Engineer: The target is a Hyphomicrobiales protein containing a signal transduction histidine kinase subgroup 2 dimerisation and phosphoacceptor domain: MKTDLHPPLRDDVDGETTTVAAVRHLFRNQIQMMTSLVGLFGRRLPDGEGRDAFADLRARFDAVTFGPPDDVAPDASGRMEVDLAELARRISRHLDPDFRHRVAVKGAPILATPKRAAAVAQIIAELIIELTRRGFVGHESGSAEISIEQAADGSIAIRLVQTGPAGVTPRRDPSDLGATIADSLVRSLDGRIDRAASGPLTTDVFMPPEPTAR

The starting minibinder, 94 residues long, is: SDYYDIEELIPLLKNGSGGPGSKSLLKELKELLGKMKLPEDLDEQKDDIVEKLKKLIESDDEDFEEELEEIIEEIEDLMEKIQKARDEAAEKAQ

The two are predicted to dock like this:
Amino acid sequence: MKTDLHPPLRDDVDGETTTVAAVRHLFRNQIQMMTSLVGLFGRRLPDGEGRDAFADLRARFDAVTFGPPDDVAPDASGRMEVDLAELARRISRHLDPDFRHRVAVKGAPILATPKRAAAVAQIIAELIIELTRRGFVGHESGSAEISIEQAADGSIAIRLVQTGPAGVTPRRDPSDLGATIADSLVRSLDGRIDRAASGPLTTDVFMPPEPTAR
Amino acid sequence: SDYYDIEELIPLLKNGSGGPGSKSLLKELKELLGKMKLPEDLDEQKDDIVEKLKKLIESDDEDFEEELEEIIEEIEDLMEKIQKARDEAAEKAQ
Repeated sequence: MKTDLHPPLRDDVDGETTTVAAVRHLFRNQIQMMTSLVGLFGRRLPDGEGRDAFADLRARFDAVTFGPPDDVAPDASGRMEVDLAELARRISRHLDPDFRHRVAVKGAPILATPKRAAAVAQIIAELIIELTRRGFVGHESGSAEISIEQAADGSIAIRLVQTGPAGVTPRRDPSDLGATIADSLVRSLDGRIDRAASGPLTTDVFMPPEPTAR
Repeated sequence: SDYYDIEELIPLLKNGSGGPGSKSLLKELKELLGKMKLPEDLDEQKDDIVEKLKKLIESDDEDFEEELEEIIEEIEDLMEKIQKARDEAAEKAQ
């Protein structure tokens, strides 16, 4: 049902650009509504696998819709400022509704194209889901640090470290679709992901600079 | 938690239509907000919002959508302050 389309901006010299922005705004609003429904119905489920799956899905949708306002255009090089650290904090809080764990997130906003920002946001969501479902399992009050840094050349480094009290990280399920998606997204950005083989959960992700449109 | 349910209701209200369905969501929002216990100045801000919601729910006013948008902005401001207070409390516990 298409009922809430915002009108195009009348004064825009480029009519196609205005129409694309309006359509993008509509899709983002619809996904936000879907995300809200997942959150609302998920929190009404009893504790268990189903409730966890809904919370994880909500985190994934939050990452998919992440970005600046729909009517803000990228700069001349196609990049925009995005606060991935705030997204990570939001996801961490939603996955820890009883506030049992401490996840400290550090990072200034980064510059990225919308496509790169969305991919990195999805990677971050999967890392936090892994932290929640594998790192914190069996711990009353776990802790972790997440850093998101962008170097002057535009490369992005993400480090997630379970800092304690931390137990032994359970073995990763070979059929873990979330880890598979994260690995695929990192590879699509020509990056690499390293996960510690044993001990507290530690994950390092690196993505090289994206090409600039000069 | 009631905080997250309130947060989820906001997009549903922003993208829904006015009318009976919206008033049902507004009643849920008012009930969730009314249950929250907050520090004094935030609690006062919350109580003002709850009263505005009550008036909007009882109204058949043609300005319903405009008034709703203003109240949603006030709720978003309150929710931001609540999160900042929670973040500050967590840092002090370190």

Where do they meet?

Analyst: Every structure and outcome here is computed, and none is an experimental measurement. The binder's helix 1 lies along the target's helical residues N29, Q32, M33, S36, L37 and L40, near positively charged R43, R44 and R58. Its helix 4 reaches the target's R93 and loop residue F99.

Engineer: The first design changes helix 1 with Y4L, D5E and E7R. What happens?

Analyst: It is predicted to bind worse than the start. The binder's Y4 originally rests against the target's R43, R93, H94 and F99, while D5 and E7 form salt bridges to target arginines. The variant has no reliable pose, so its new contacts are unknown.

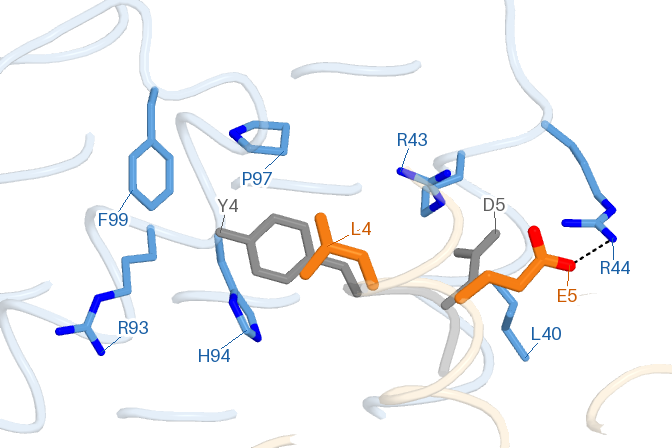
Y4L and D5E near target L40, R43 and H94, with old side chains gray, new ones orange and target residues blue. Each close-up shows one of several predicted models, with close polar atoms joined by dashes; the text goes by what most predictions agree on, which may be fewer bonds.

Engineer: What about E7Y, E8A, L12K and E91K?

Analyst: These are predicted to impair binding, and the placement is uncertain. Binder E8 loses the carboxylate that pairs with target R43 and R58, and lysine puts charge where L12 meets the target's hydrophobic M33 and L37. Either could hurt.

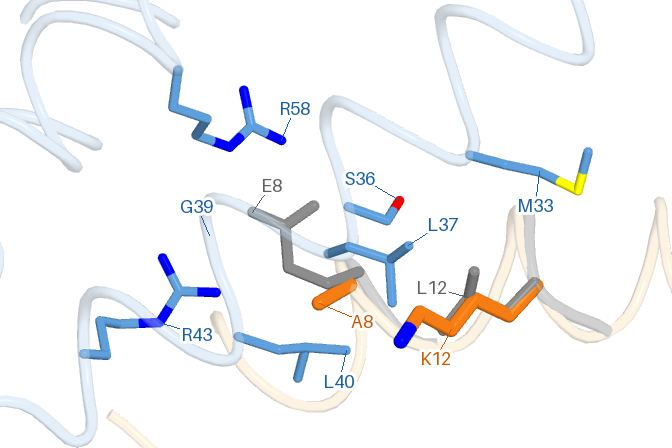
E8A and L12K, overlaid on the earlier pose, near target M33, L37, R43 and R58.

Engineer: And E7L, N15R, D41E and Q94E?

Analyst: The prediction is worse binding, without a dependable pose. Leucine cannot keep binder E7's salt bridge to target R90, and arginine replaces N15, which hydrogen-bonds to target N29. No single change can be blamed.

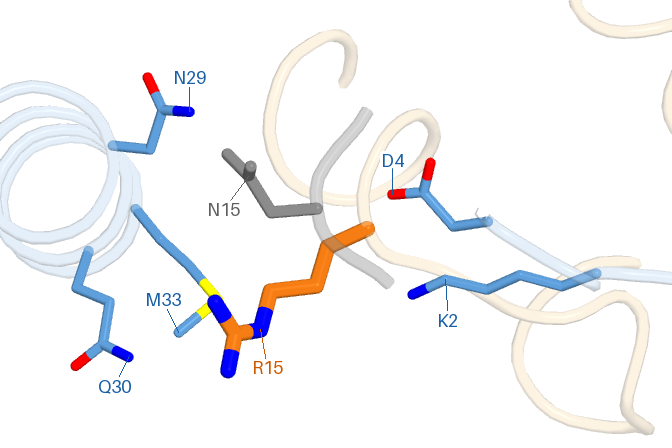
N15R beside target N29, Q30 and M33.

Engineer: How do D5N, L9Y, L12A and E28R fare?

Analyst: They are predicted to diminish binding. The pose is unsettled, but the changes remove the acids paired with target R43 and R44 and shorten the binder's hydrophobic L12, all plausible costs.

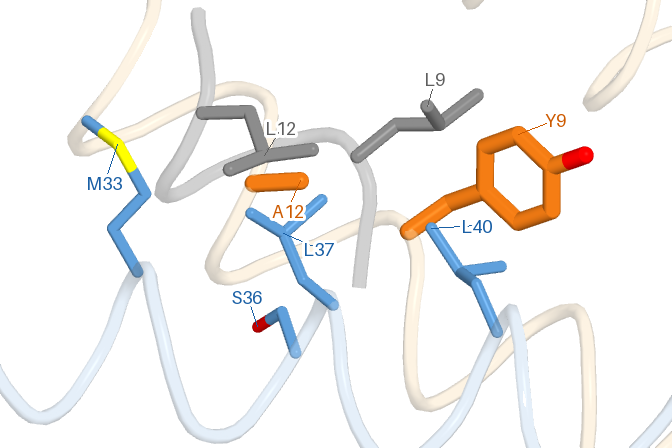
L12A and L9Y near target M33, L37 and L40.

Engineer: Suppose the changes are Y4H, E8L and D87S?

Analyst: That design is predicted to bind worse, with no trustworthy placement. Binder E8 and D87 give up the charges that pair with target R43, R58 and R93, which may cost attraction.

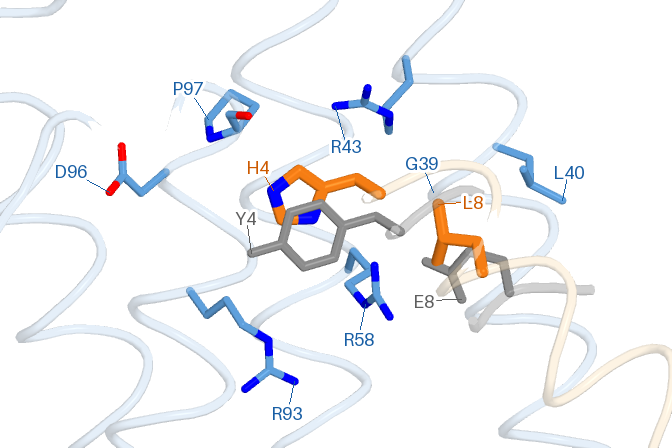
E8L and Y4H near target L40, R43, R58 and R93.

Engineer: What follows from E7A, P11L and D87P?

Analyst: They are predicted to impair binding, so the start remains the running best. No clear pose emerges. The acids facing target R90 and R93 disappear, and proline may distort the binder's helix 4.

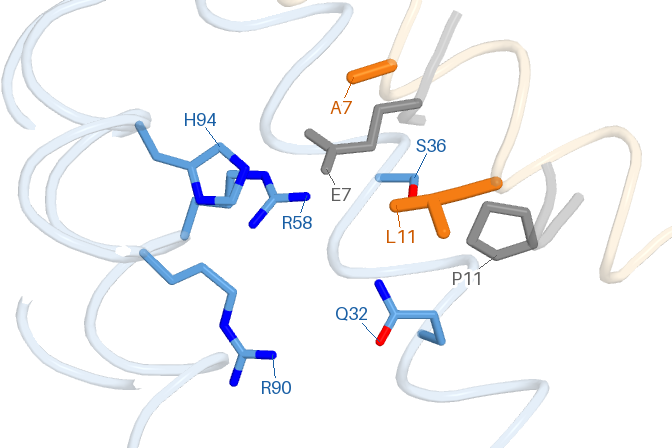
P11L and E7A near target Q32, R90 and H94.

Engineer: Next come E8D, P11G, N15R and Q83M.

Analyst: Together they are predicted to improve binding, and they become the running best. Binder D8 keeps the salt bridges to target R43 and R58, though the hydrogen bonds to S36 go. G11 gives up proline's contact with target Q32, and R15 now hydrogen-bonds to that glutamine instead of N29. Binder M83 trades a hydrogen bond to target R93 for added packing against F99, a good partner for methionine. The credit is shared.

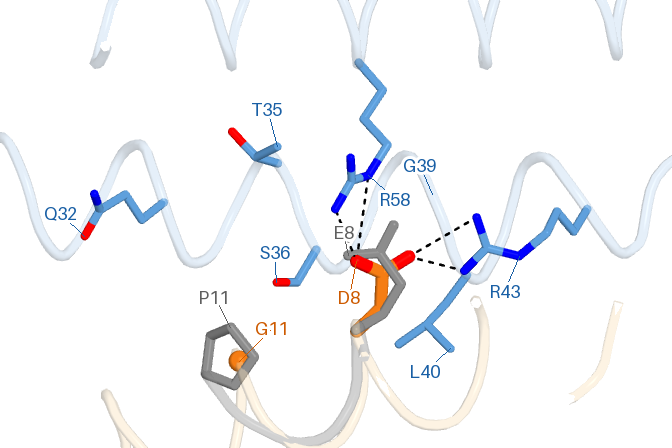
E8D and P11G near target Q32, S36, R43 and R58.

Engineer: From there, what do D8T, L9Q, L68A and M83K do?

Analyst: They are predicted to diminish binding sharply. There is no firm pose, but threonine cannot replace binder D8's salt bridges, glutamine is a polar partner for target L40, and K83 could repel target R93.

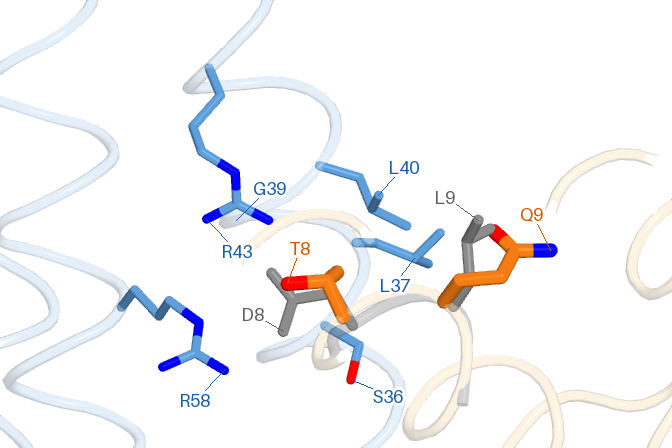
D8T and L9Q, overlaid on the earlier pose, near target L40, R43 and R58.

Engineer: How about just D5E and E7R?

Analyst: The pair is predicted to bind worse than the running best. The longer binder E5 reaches target R44 as well as R43. However, R7 loses glutamate's hydrogen bond to target H94 and finds no stable partner, while binder Y4 stops packing against target R43 and F99. Those losses may outweigh the gain.

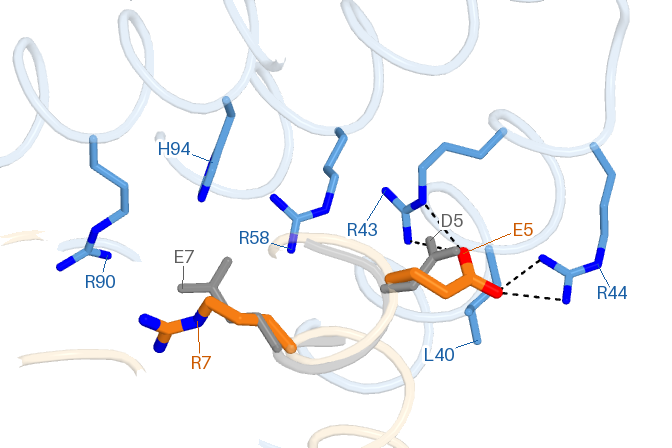
D5E and E7R near target R43, R44 and H94.

Engineer: And D5S, D8Y, G19Y and R86M?

Analyst: Much worse binding is predicted, with the placement unresolved. The binder's acids at 5 and 8 both vanish, probably leaving target R43 without its charged partners.

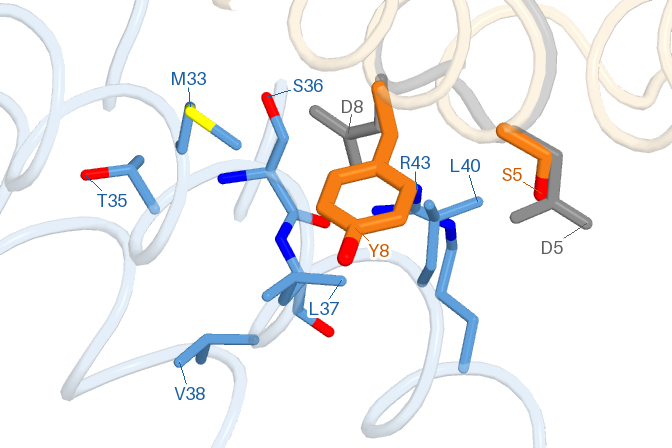
D8Y and D5S, overlaid on the earlier pose, near target S36, L40 and R43.

Engineer: What if D5E comes with L12V?

Analyst: This is predicted to boost binding, and both changes join the running best. Binder E5 again adds a salt bridge to target R44. The smaller V12 stays against target M33 and L37 but releases S36 and L40. The added charge pairing may help, though neither change appears alone.

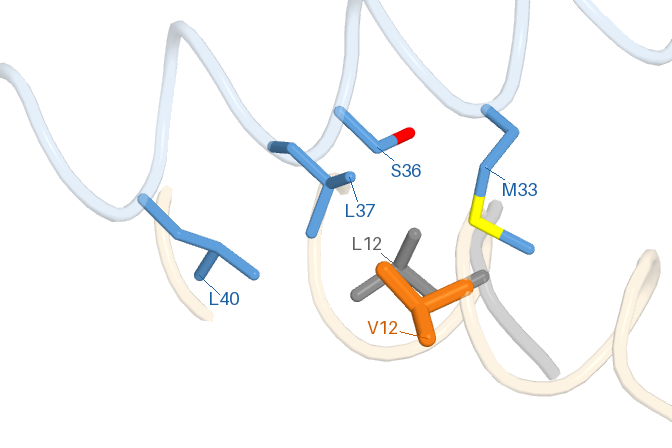
L12V beside target M33, S36, L37 and L40.

Engineer: On that design, what about Y4L, E7R and D87E?

Analyst: They are predicted to improve binding greatly, making a new running best. Binder L4 keeps the backbone hydrogen bond to target R43 and packs against R43, H94 and P97, letting go of R93. Binder E87 exchanges a salt bridge with R93 for contact with target F99, while binder Y3 and E80 take up R93.

Binder R7 keeps a hydrogen bond to target H94 and lies against R58, but replaces a salt bridge with like charges near R43 and R58, so its own benefit is unclear. Y4L, D5E and E7R together fare worse on the starting design, which suggests that the surrounding sequence matters.

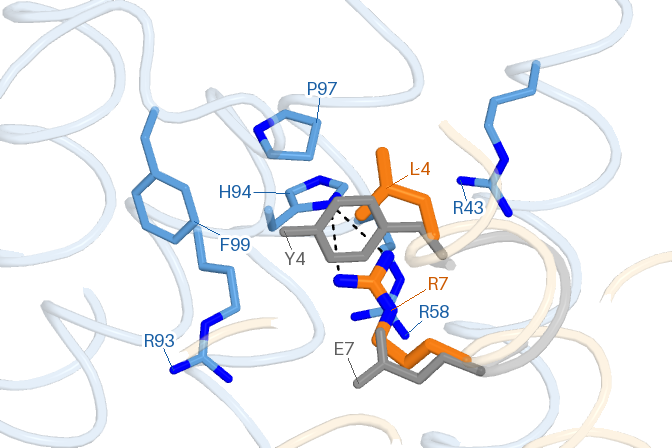
Y4L and E7R near target R43, R58, H94 and P97.

Engineer: What comes of L9M, V12I and E87M?

Analyst: They are predicted to impair binding severely. Binder I12 extends from target M33 to S36, L37 and L40, but M9 only grazes L40, where leucine sits against it. M87 stays on target F99. Binder Y3 and E80 both lose target R93, which may matter more than the added packing.

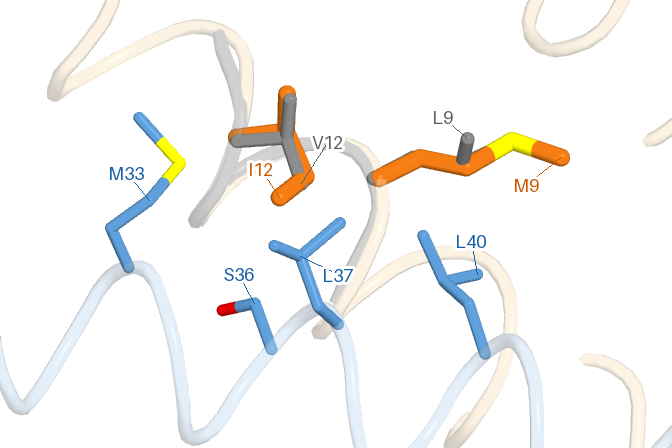
V12I and L9M near target M33, L37 and L40.

Engineer: In helix 4, how do E80W, M83D and E91W fare?

Analyst: This design is predicted to bind far worse. Binder W80 loses the salt bridge to target R93. D83 supplies one, but gives up methionine's packing on target P97 and F99. Binder W91's new contact with target A104 apparently does not compensate.

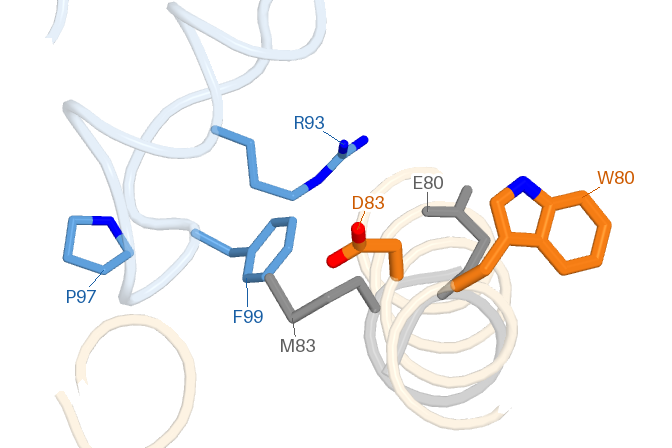
M83D and E80W near target R93, P97 and F99.

Engineer: And L4F, E5K and E91P?

Analyst: They are predicted to diminish binding steeply, leaving no credible pose. Binder K5 reverses the charge facing target R43 and R44, and phenylalanine may crowd the space L4 occupies.

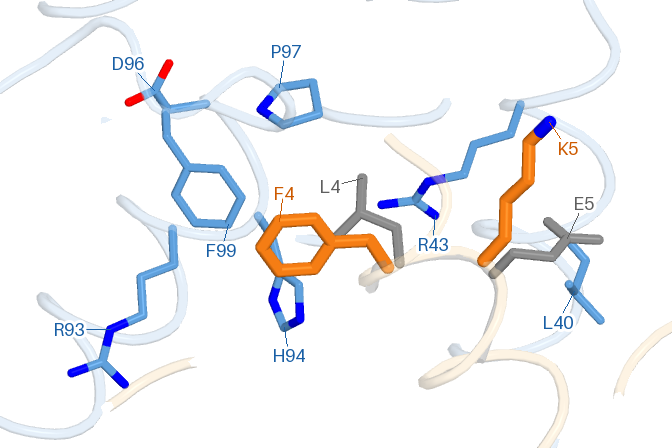
L4F and E5K near target L40, R43, H94 and P97.

Engineer: What about Y3F, E5A, R7Q and D8E?

Analyst: The set is predicted to bind much worse, and its placement is doubtful. Alanine removes binder E5's salt bridges to target R43 and R44. D8E keeps its charge but adds length, and its effect cannot be separated from the others.

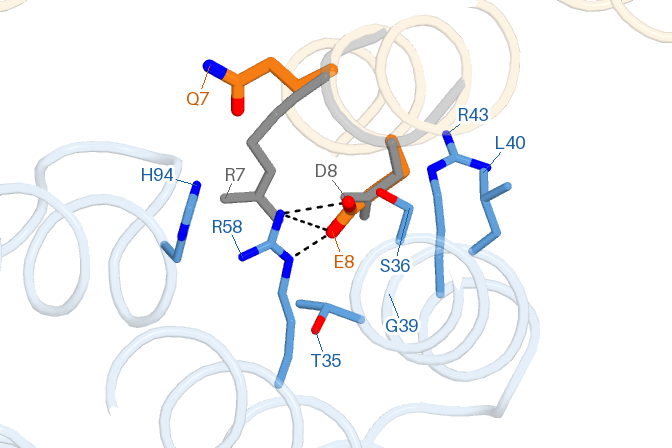
D8E and R7Q near target R43, R58 and H94.

Engineer: How do L4M and V12I compare?

Analyst: They are predicted to impair binding markedly. Binder M4 keeps leucine's contacts and adds target R58, and I12 again touches more of the target than valine. Meanwhile binder Y3 loses target R93, and R7 leaves R58. The contacts do not clearly explain so large a drop. Both designs with I12 fare much worse, although neither isolates it.

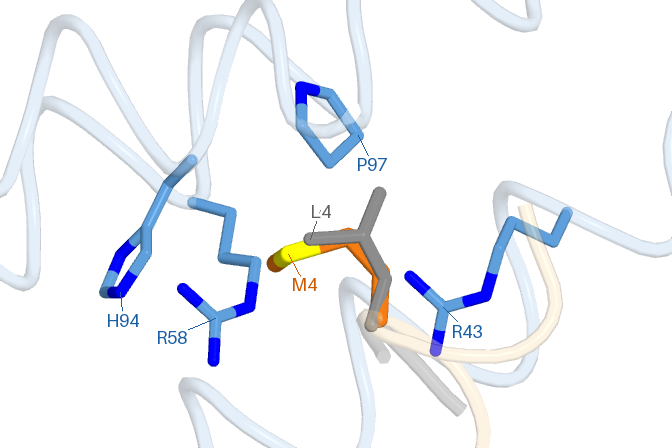
L4M near target R43, R58, H94 and P97.

Engineer: Which design is best overall?

Analyst: The one carrying Y4L, D5E, E7R, E8D, P11G, L12V, N15R, Q83M and D87E. It is predicted to bind far better than the start, with a confidently modelled interface: SDYLEIRDLIGVLKRGSGGPGSKSLLKELKELLGKMKLPEDLDEQKDDIVEKLKKLIESDDEDFEEELEEIIEEIEDLMEKIMKAREEAAEKAQ

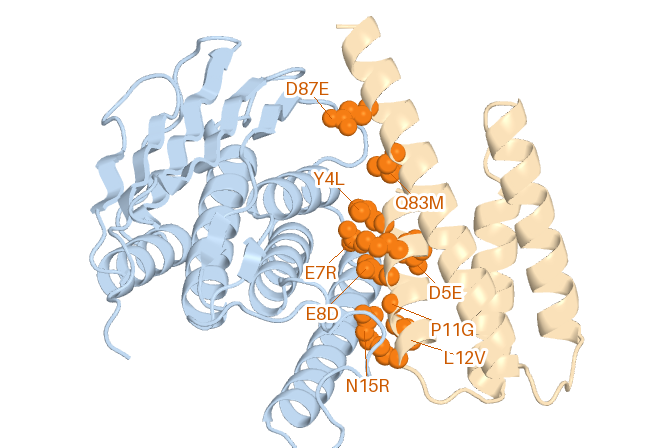
The final complex, with the target pale blue, the binder pale orange and side chains differing from the start as orange spheres.

Engineer: So what does this target want from a binder?

Analyst: The predictions favor acids at binder positions 5 and 8, glutamate and aspartate respectively, facing target R43, R44 and R58. Around them they favor modest hydrophobic side chains: leucine at 4 against target H94 and P97, leucine at 9 against L40, and valine at 12 against M33. Binder R15, beside glycine at 11, hydrogen-bonds to target Q32. Arginine at 7 is favored only in combination with other changes.

On the binder's helix 4, the predictions favor methionine at 83 against target P97 and F99, with R86 and E87 also on F99, and glutamate at 80 joining binder Y3 at target R93.

They disfavor designs that remove or reverse the charge at 5 or 8, put a charge at 83, enlarge the final residues at 4 and 12, or introduce proline into helix 4. Because the changes come in groups, these preferences are inferences, and extra contacts alone do not ensure better predicted binding.